# A nanobody against the GGDEF domain of DgcF

Let's begin with the surface we want to cover, on the GGDEF domain of DgcF, a probable diguanylate cyclase from Escherichia coli. Its strands offer leucines, alanines and a methionine, with helical residues alongside and loops at the rim. It is largely a greasy patch, dotted with polar and charged groups.

Here is the target: QHLTVMLLDIDYFKSINDNYGHECGDKVLSVFARHIQKIVGDKGLVARMGGEEFAVAVPSVNPVDGLLMAEKIRKGVELQPFTWQQKTLYLTVSIGVGSGRASYLTLTDDFNKLMVEADTCLYRSKKDGRNRTSTMRY

And here is the starting nanobody: EVQLVESGGGLVQPGRSLTLSCAASGFTVSTAYVGWYRQAPGKQRELVAAIFAGDIEYADSVKGRFTISRDNAKNSIYLQMNSLRPEDTALYYCAASIIRRFRLTRYWGQGTQVTVSS

Backbone model:
């Protein structure tokens, strides 16, 4: 069985707080969380890691399904404007993806290895210009 | 503090039924990877049944006889065991894996003994 782990980080979230205040930032976090949960549905687990970072864990038939879900999340954020006090804000997210085989018996170790991979890829997404998904293999 | 407390084990005759319960605290069962595992004397611990998001998985040896369920209101996990066999005799553990602080950490209960014999 395959497991896909994603780390997601809202691009330029500090600027949102700086320009529009913490109430706006909190609303952005809420909307973003609902967006992730809507796409992930009952196919996986979603957790907020703190600040503007989120984690997703999805069992998948193959690694491509996991990558397609990550891209659906990223594109959905990009194409869906956010409204705050009659202003329209456009948000993006950077995503790092780790994928590999997993089993129920070794799930903790499998997840934690993939989380390290996802973290490395998230860093690369941010370094390469943000608003993108990165994986180690492609 | 994460805690998992199993109950419902006991001695039963072959063909009978038992329900195991696992009361969870310190986290919400709907946000976790939860399941039942068992360990028979001299054997390695094995998966019995698990819930991961909307997916449920059973070990081949219990399919059709055992049912895992989750009650979010009571924050509890159950294992309904029907048509029990002597080979189902084992210490049964409730387990939860939780994404916290950038890691998936597994927590175990103390176990509840199920013994199936005439």

Numbering runs sequentially along each chain, without an antibody scheme. All the structures and effects on binding you will meet are computed by a prediction model, and none comes from the bench.

At the start, the binder's Phe52, in CDR2, lies on the target's strands. From CDR3, Ile99 and Phe102 meet target Met49, while Leu104 rests against helical residues. Several binder side chains, including Tyr33 in CDR1, gather around target Tyr104. We compare each trial with the best design so far, which I'll call the reference.

## CDR2 and the loop around target Tyr104

In trial 1, the binder bearing A50W+F52Y+I99M is predicted to stick to the target far worse than the reference. In the reference, binder Ala50 touches target Tyr104, Phe52 covers target Leu3, Leu45, Ala57 and Pro59, and Ile99 meets target Ala47, Met49 and Phe111. The variant cannot be placed reliably. Crowding is plausible, but we cannot single out one mutation.

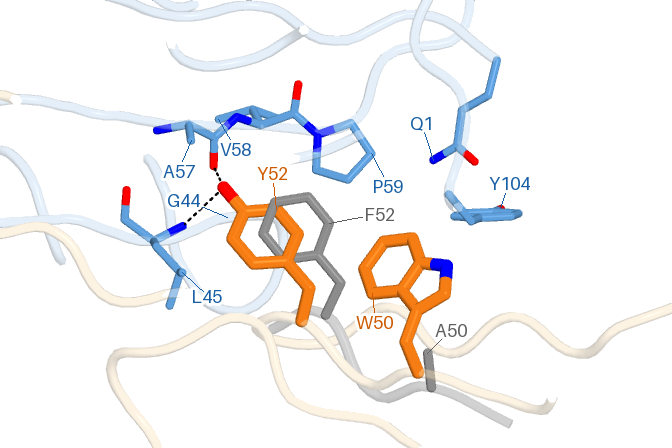
F52Y and A50W near target Leu45, Ala57, Pro59 and Tyr104, with old side chains gray, new ones orange and target residues blue. Dashes in these pictures mark polar contacts in a single prediction; the description keeps to bonds found in a majority of the models.

For trial 2, introducing A53Y into the binder sharply lowers its predicted affinity. The small Ala53 sits against target Lys43 and Gly44, and with tyrosine there, no trustworthy arrangement emerges. I infer that this loop leaves little room for a ring.

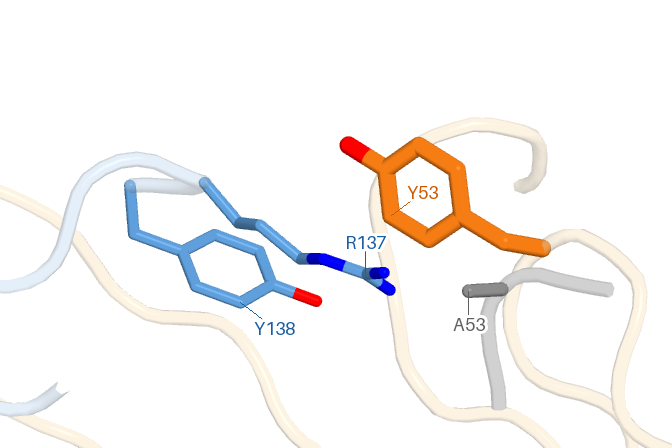
A53Y with target Arg137 and Tyr138, the old binder superimposed on the new pose.

On the prediction for trial 3, Y33F+R106K would make binding much stronger. Binder Tyr33 touches target Tyr104 and Leu107; without the hydroxyl, Phe33 keeps Leu107 and reaches target Leu45, Ala57 and Pro59. Binder Lys106 gives up arginine's hydrogen bond to the target Tyr104 backbone. Elsewhere, binder Phe52 trades target Leu3 for Tyr104 and Leu107, and binder Asp55 gains a hydrogen bond to target Ser60. A wholly nonpolar ring may suit this patch better, though the two mutations are not separated. Both go into the new reference.

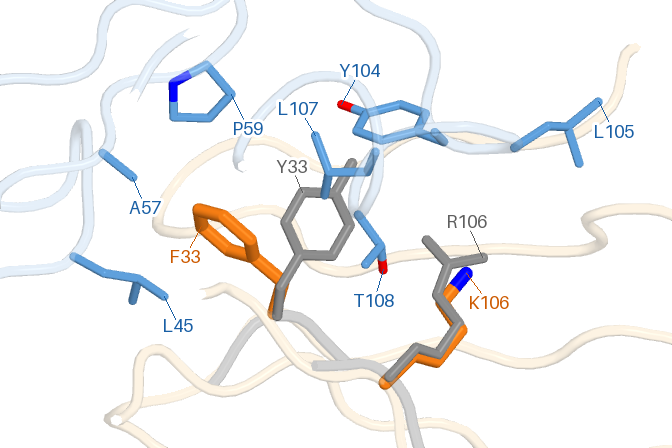
Y33F+R106K among target Leu45, Ala57, Pro59, Tyr104, Leu107 and Thr108.

The A53H+L104Q variant, trial 4, probably binds far less strongly. It puts another ring at position 53, and it makes the binder's Leu104 polar where it lies against target Leu107 and Phe111. Either could hurt, and there is no dependable structure to help us decide.

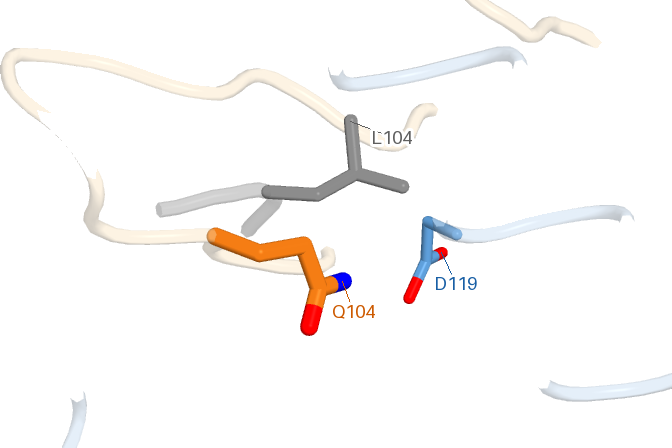
L104Q with target Asp119, the old binder overlaid on the new pose.

## CDR3 around target Met49, and the CDR2 turn

In trial 5, the F102R mutation leaves predicted affinity about where it is. Binder Phe102 contacts target Leu7, Met49, Glu53 and Met115. Arginine keeps both methionines and forms salt bridges with target Glu53 and Asp119, but loses Leu7. Perhaps the charge pairing just repays the lost packing. The reference stands.

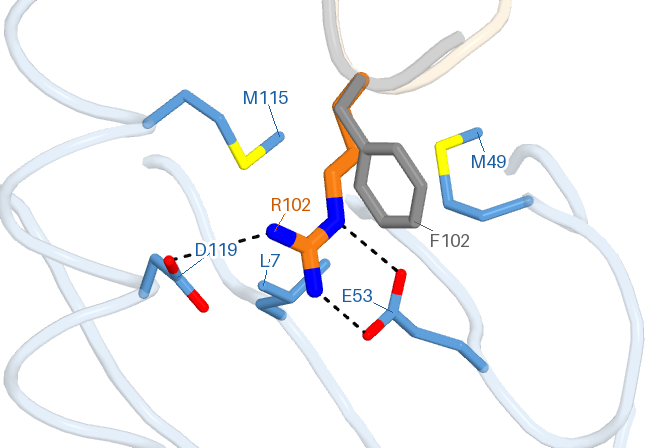
F102R beside target Leu7, Met49, Glu53, Met115 and Asp119.

Trial 6, D55L+R103Y+K106T, weakens binding in the model. Binder Leu55 touches target Pro59 and Ser60 but cannot make aspartate's hydrogen bond to that serine. Tyr103 stays on target Asn112, as arginine does, and Thr106 adds a hydrogen bond to target Thr108. The cost may lie in the lost serine bond, or in binder Phe52 leaving target Leu107.

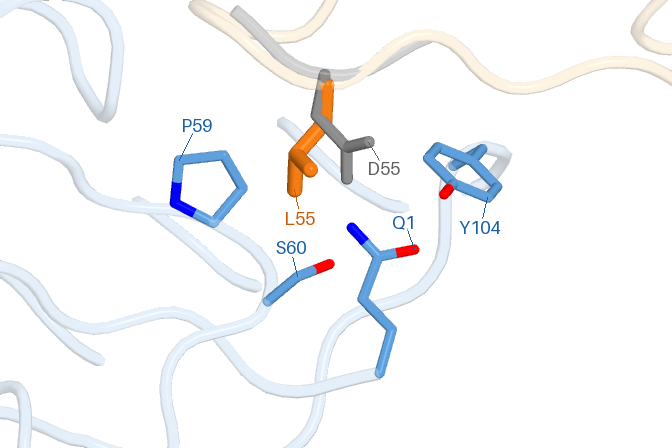
D55L near target Gln1, Pro59, Ser60 and Tyr104.

In trial 7, the binder bearing A53H+G54Y is expected to hold the target far more weakly than the reference. Binder Gly54 normally makes a backbone-to-backbone hydrogen bond with target Asp42, so the chains run close here. With two rings added, the model finds no convincing placement. All three variants with a ring at position 53 have fared badly, although only A53Y tests one alone.

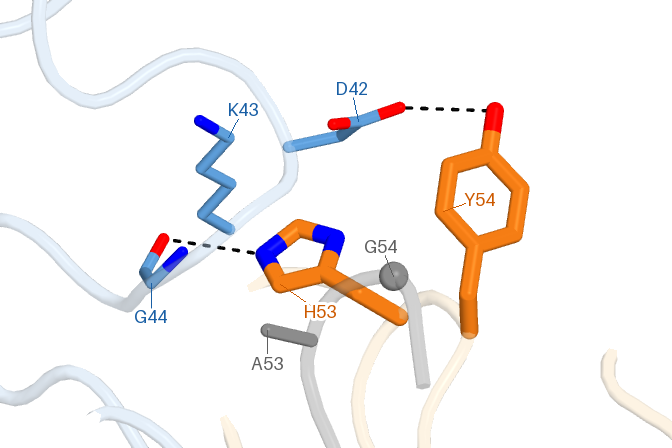
A53H+G54Y with target Asp42, Lys43 and Gly44.

Introducing F102K, in trial 8, slightly raises the binder's computed affinity. Lysine pairs with target Glu53 and Asp119 while retaining phenylalanine's contacts with target Leu7, Met49 and Met115. Think of it as a hydrocarbon stalk with a charged tip, which seems apt for a greasy spot bordered by acids. Lys102 is carried forward.

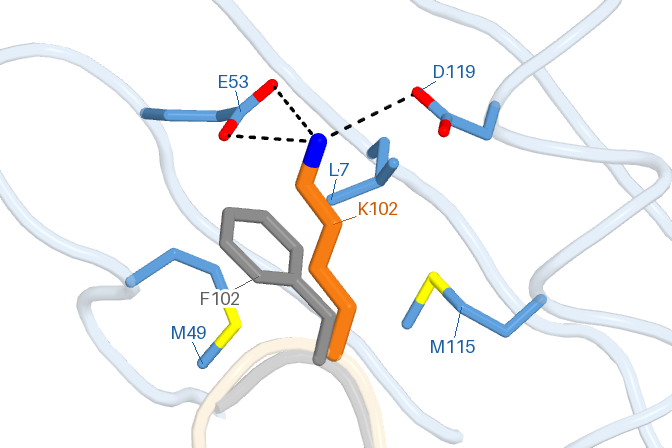
F102K among target Leu7, Met49, Glu53, Met115 and Asp119.

On the prediction for trial 9, I98E+I99L+L104F would make binding weaker. Binder position 98 has no lasting contact either way, and Leu99 keeps isoleucine's partners. Binder Phe104 retains target Thr108, Phe111 and the backbone hydrogen bond to Asn112, but loses Leu107. Binder Phe33 also slips off target Leu45 and Ala57. I suspect a poorer fit, without knowing which mutation causes it.

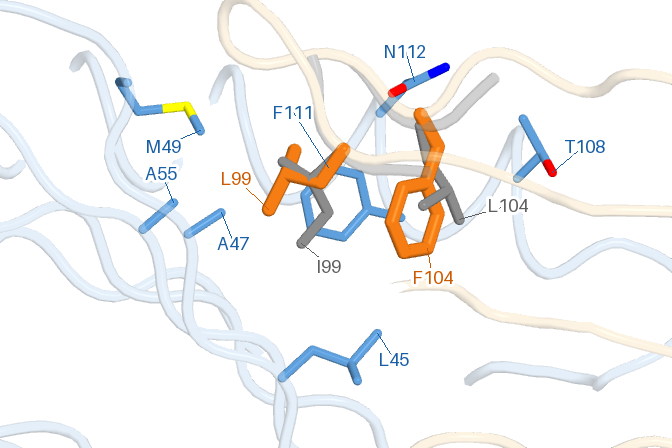
I99L and L104F near target Ala47, Met49, Thr108, Phe111 and Asn112.

The T31I+K102R variant of trial 10 probably binds about as strongly as the reference. Binder residue 31 only grazes target Leu45, before and after. Arg102 reproduces lysine's salt bridges and packing, this time including target Leu7, so the two bases look much alike here. Neither mutation is kept.

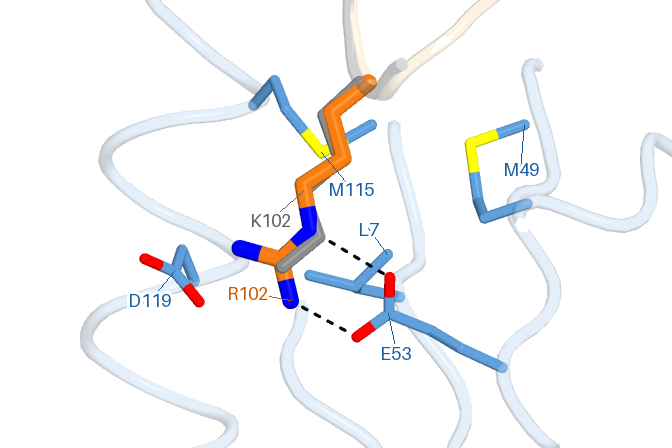
K102R with target Leu7, Met49, Glu53, Met115 and Asp119.

## CDR1 and the target's loops

In trial 11, the F33V mutation greatly boosts predicted affinity. Binder Phe33 lies on target Leu45, Ala57 and Leu107, whereas the smaller valine touches target Tyr104 and Leu107. Now follow the binder's Phe52: it picks up Leu45 and Ala57, the very residues just vacated. My reading is that two rings compete for one patch, and shrinking one lets the other settle. Val33 joins the reference.

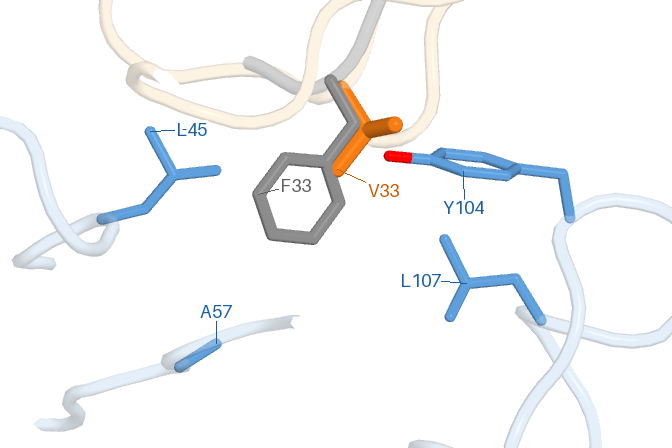
F33V beside target Leu45, Ala57, Tyr104 and Leu107.

G54S, in trial 12, is predicted to weaken binding. Serine preserves the backbone hydrogen bond with target Asp42 and adds another to that residue's backbone. Meanwhile, binder Val33 and Leu47 both lose target Tyr104. The local gain may be paid for elsewhere, and we stay with glycine.

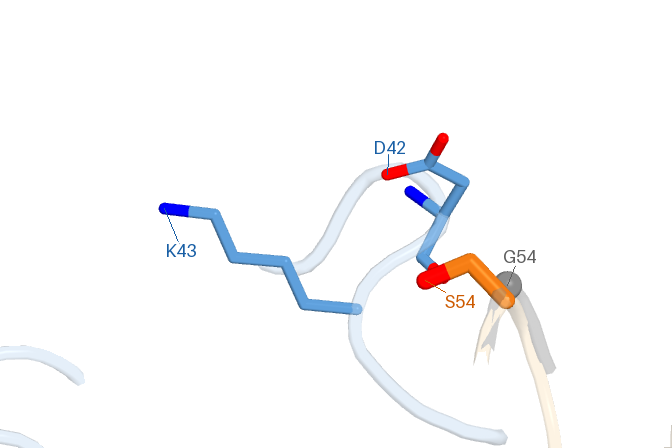
G54S next to target Asp42 and Lys43.

In trial 13, the binder bearing T31I+E57K+K106R sticks better than the reference, according to the model. Ile31 still only brushes target Leu45, and Lys57 lies against target Tyr104 as glutamate does. Arg106 restores the hydrogen bond to that tyrosine's backbone, where lysine hardly makes contact. That bond is a tempting explanation, but the mutations arrive together, and all three are carried forward.

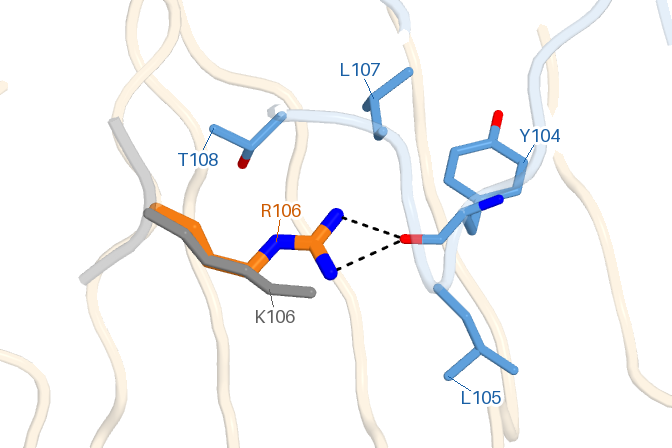
K106R near target Tyr104, Leu105, Leu107 and Thr108.

## The strand surface and its borders

Introducing F52V+K102Y+R103W in trial 14 steeply lowers the expected affinity. Binder Phe52 spans target Leu3, Leu45, Ala57, Pro59, Tyr104 and Leu107, while valine reaches only Leu45 and Pro59. Binder Tyr102 hydrogen-bonds to target Glu53 but forfeits the salt bridges. Trp103 keeps target Asn112 and adds Val116, apparently too little to offset these losses.

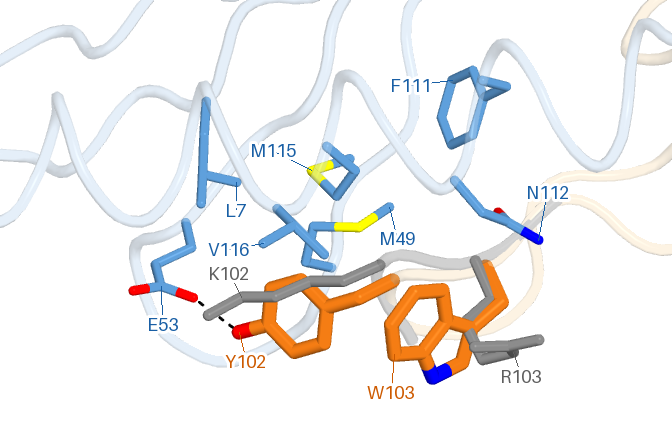
K102Y and R103W among target Leu7, Met49, Glu53, Asn112 and Val116.

On the prediction for trial 15, K102R+R106K would make binding weaker. Arg102 keeps all of lysine's partners, while Lys106 loses the hydrogen bond to the target Tyr104 backbone. Since K102R looks harmless alongside T31I in trial 10, I suspect position 106. If so, the gain in trial 3 may come despite R106K.

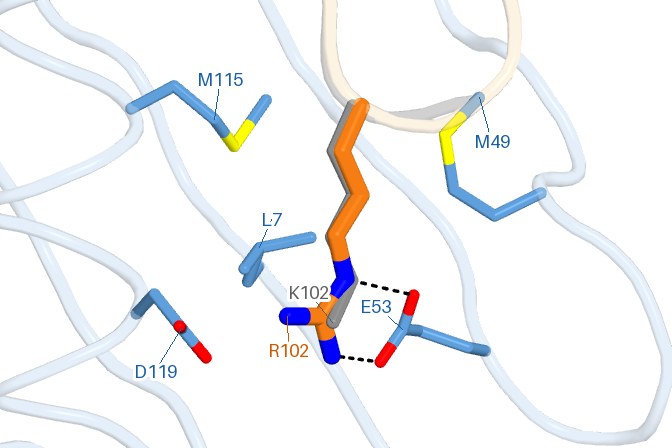
K102R beside target Leu7, Met49, Glu53, Met115 and Asp119.

The G54H variant, trial 16, probably binds about as strongly as the reference. Histidine keeps glycine's backbone bond with target Asp42, adds a hydrogen bond to it, and leans on both Asp42 and Lys43. Position 54 can therefore take a ring, though the contacts do not fully explain why histidine fares better than serine. The reference keeps Gly54.

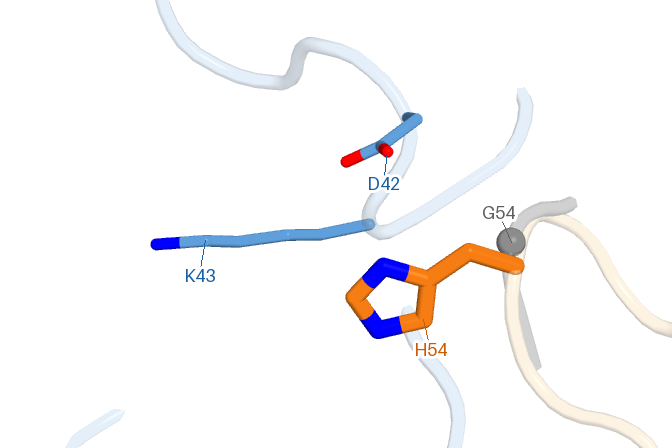
G54H alongside target Asp42 and Lys43.

In trial 17, the A32W+V33Y+F52I mutations severely compromise modelled affinity. Binder Ala32 only skims target Leu45, but tryptophan takes over target Leu3, Leu45 and Ala57 from Phe52 and also touches Leu107. Ile52 retains just target Tyr104 and Leu107, and Tyr33 is left almost without contact. The binder shifts, with its Tyr37, Leu47 and Ala50 leaving the target's Tyr104 and Leu105. Covering the same patch from another position seems a poor substitute.

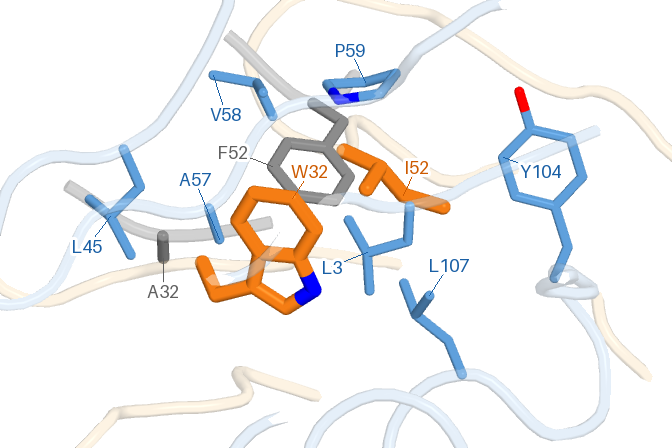
F52I and A32W among target Leu3, Leu45, Ala57, Pro59, Tyr104 and Leu107.

## The whole interface

The best design of the series is the one from trial 13, predicted to bind far better than the start. It differs from the start by T31I+Y33V+E57K+F102K.

Its sequence is: EVQLVESGGGLVQPGRSLTLSCAASGFTVSIAVVGWYRQAPGKQRELVAAIFAGDIKYADSVKGRFTISRDNAKNSIYLQMNSLRPEDTALYYCAASIIRRKRLTRYWGQGTQVTVSS

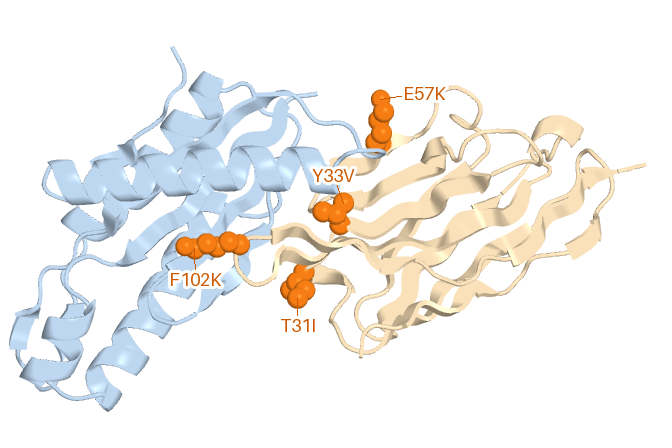
The final complex, with the target pale blue, the binder pale orange and side chains that differ from the start as orange spheres.

So what does this target want? The predictions favor a hydrophobic center, with phenylalanine at binder position 52 stretching from the target's strands to its Tyr104 and Leu107, and a small nonpolar neighbor, valine, at 33. Binder Ile99 and Leu104 continue that cover around target Phe111, though neither is varied alone.

At the edges, they slightly favor lysine over phenylalanine at binder position 102, reaching target Glu53 and Asp119, with arginine a close alternative. They also appear to favor binder Arg106 for its bond to the target Tyr104 backbone, and binder Asp55 for its bond to target Ser60, although that evidence comes from combined mutations. Beside the target's Asp42 loop, they favor alanine at binder position 53 and glycine or histidine at 54.

They argue against a ring at 53, serine at 54, an aromatic residue at 33, and combinations that shrink or crowd Phe52. Above all, judge a new contact by what happens to its neighbors, because several variants here add one and are still predicted to bind less well.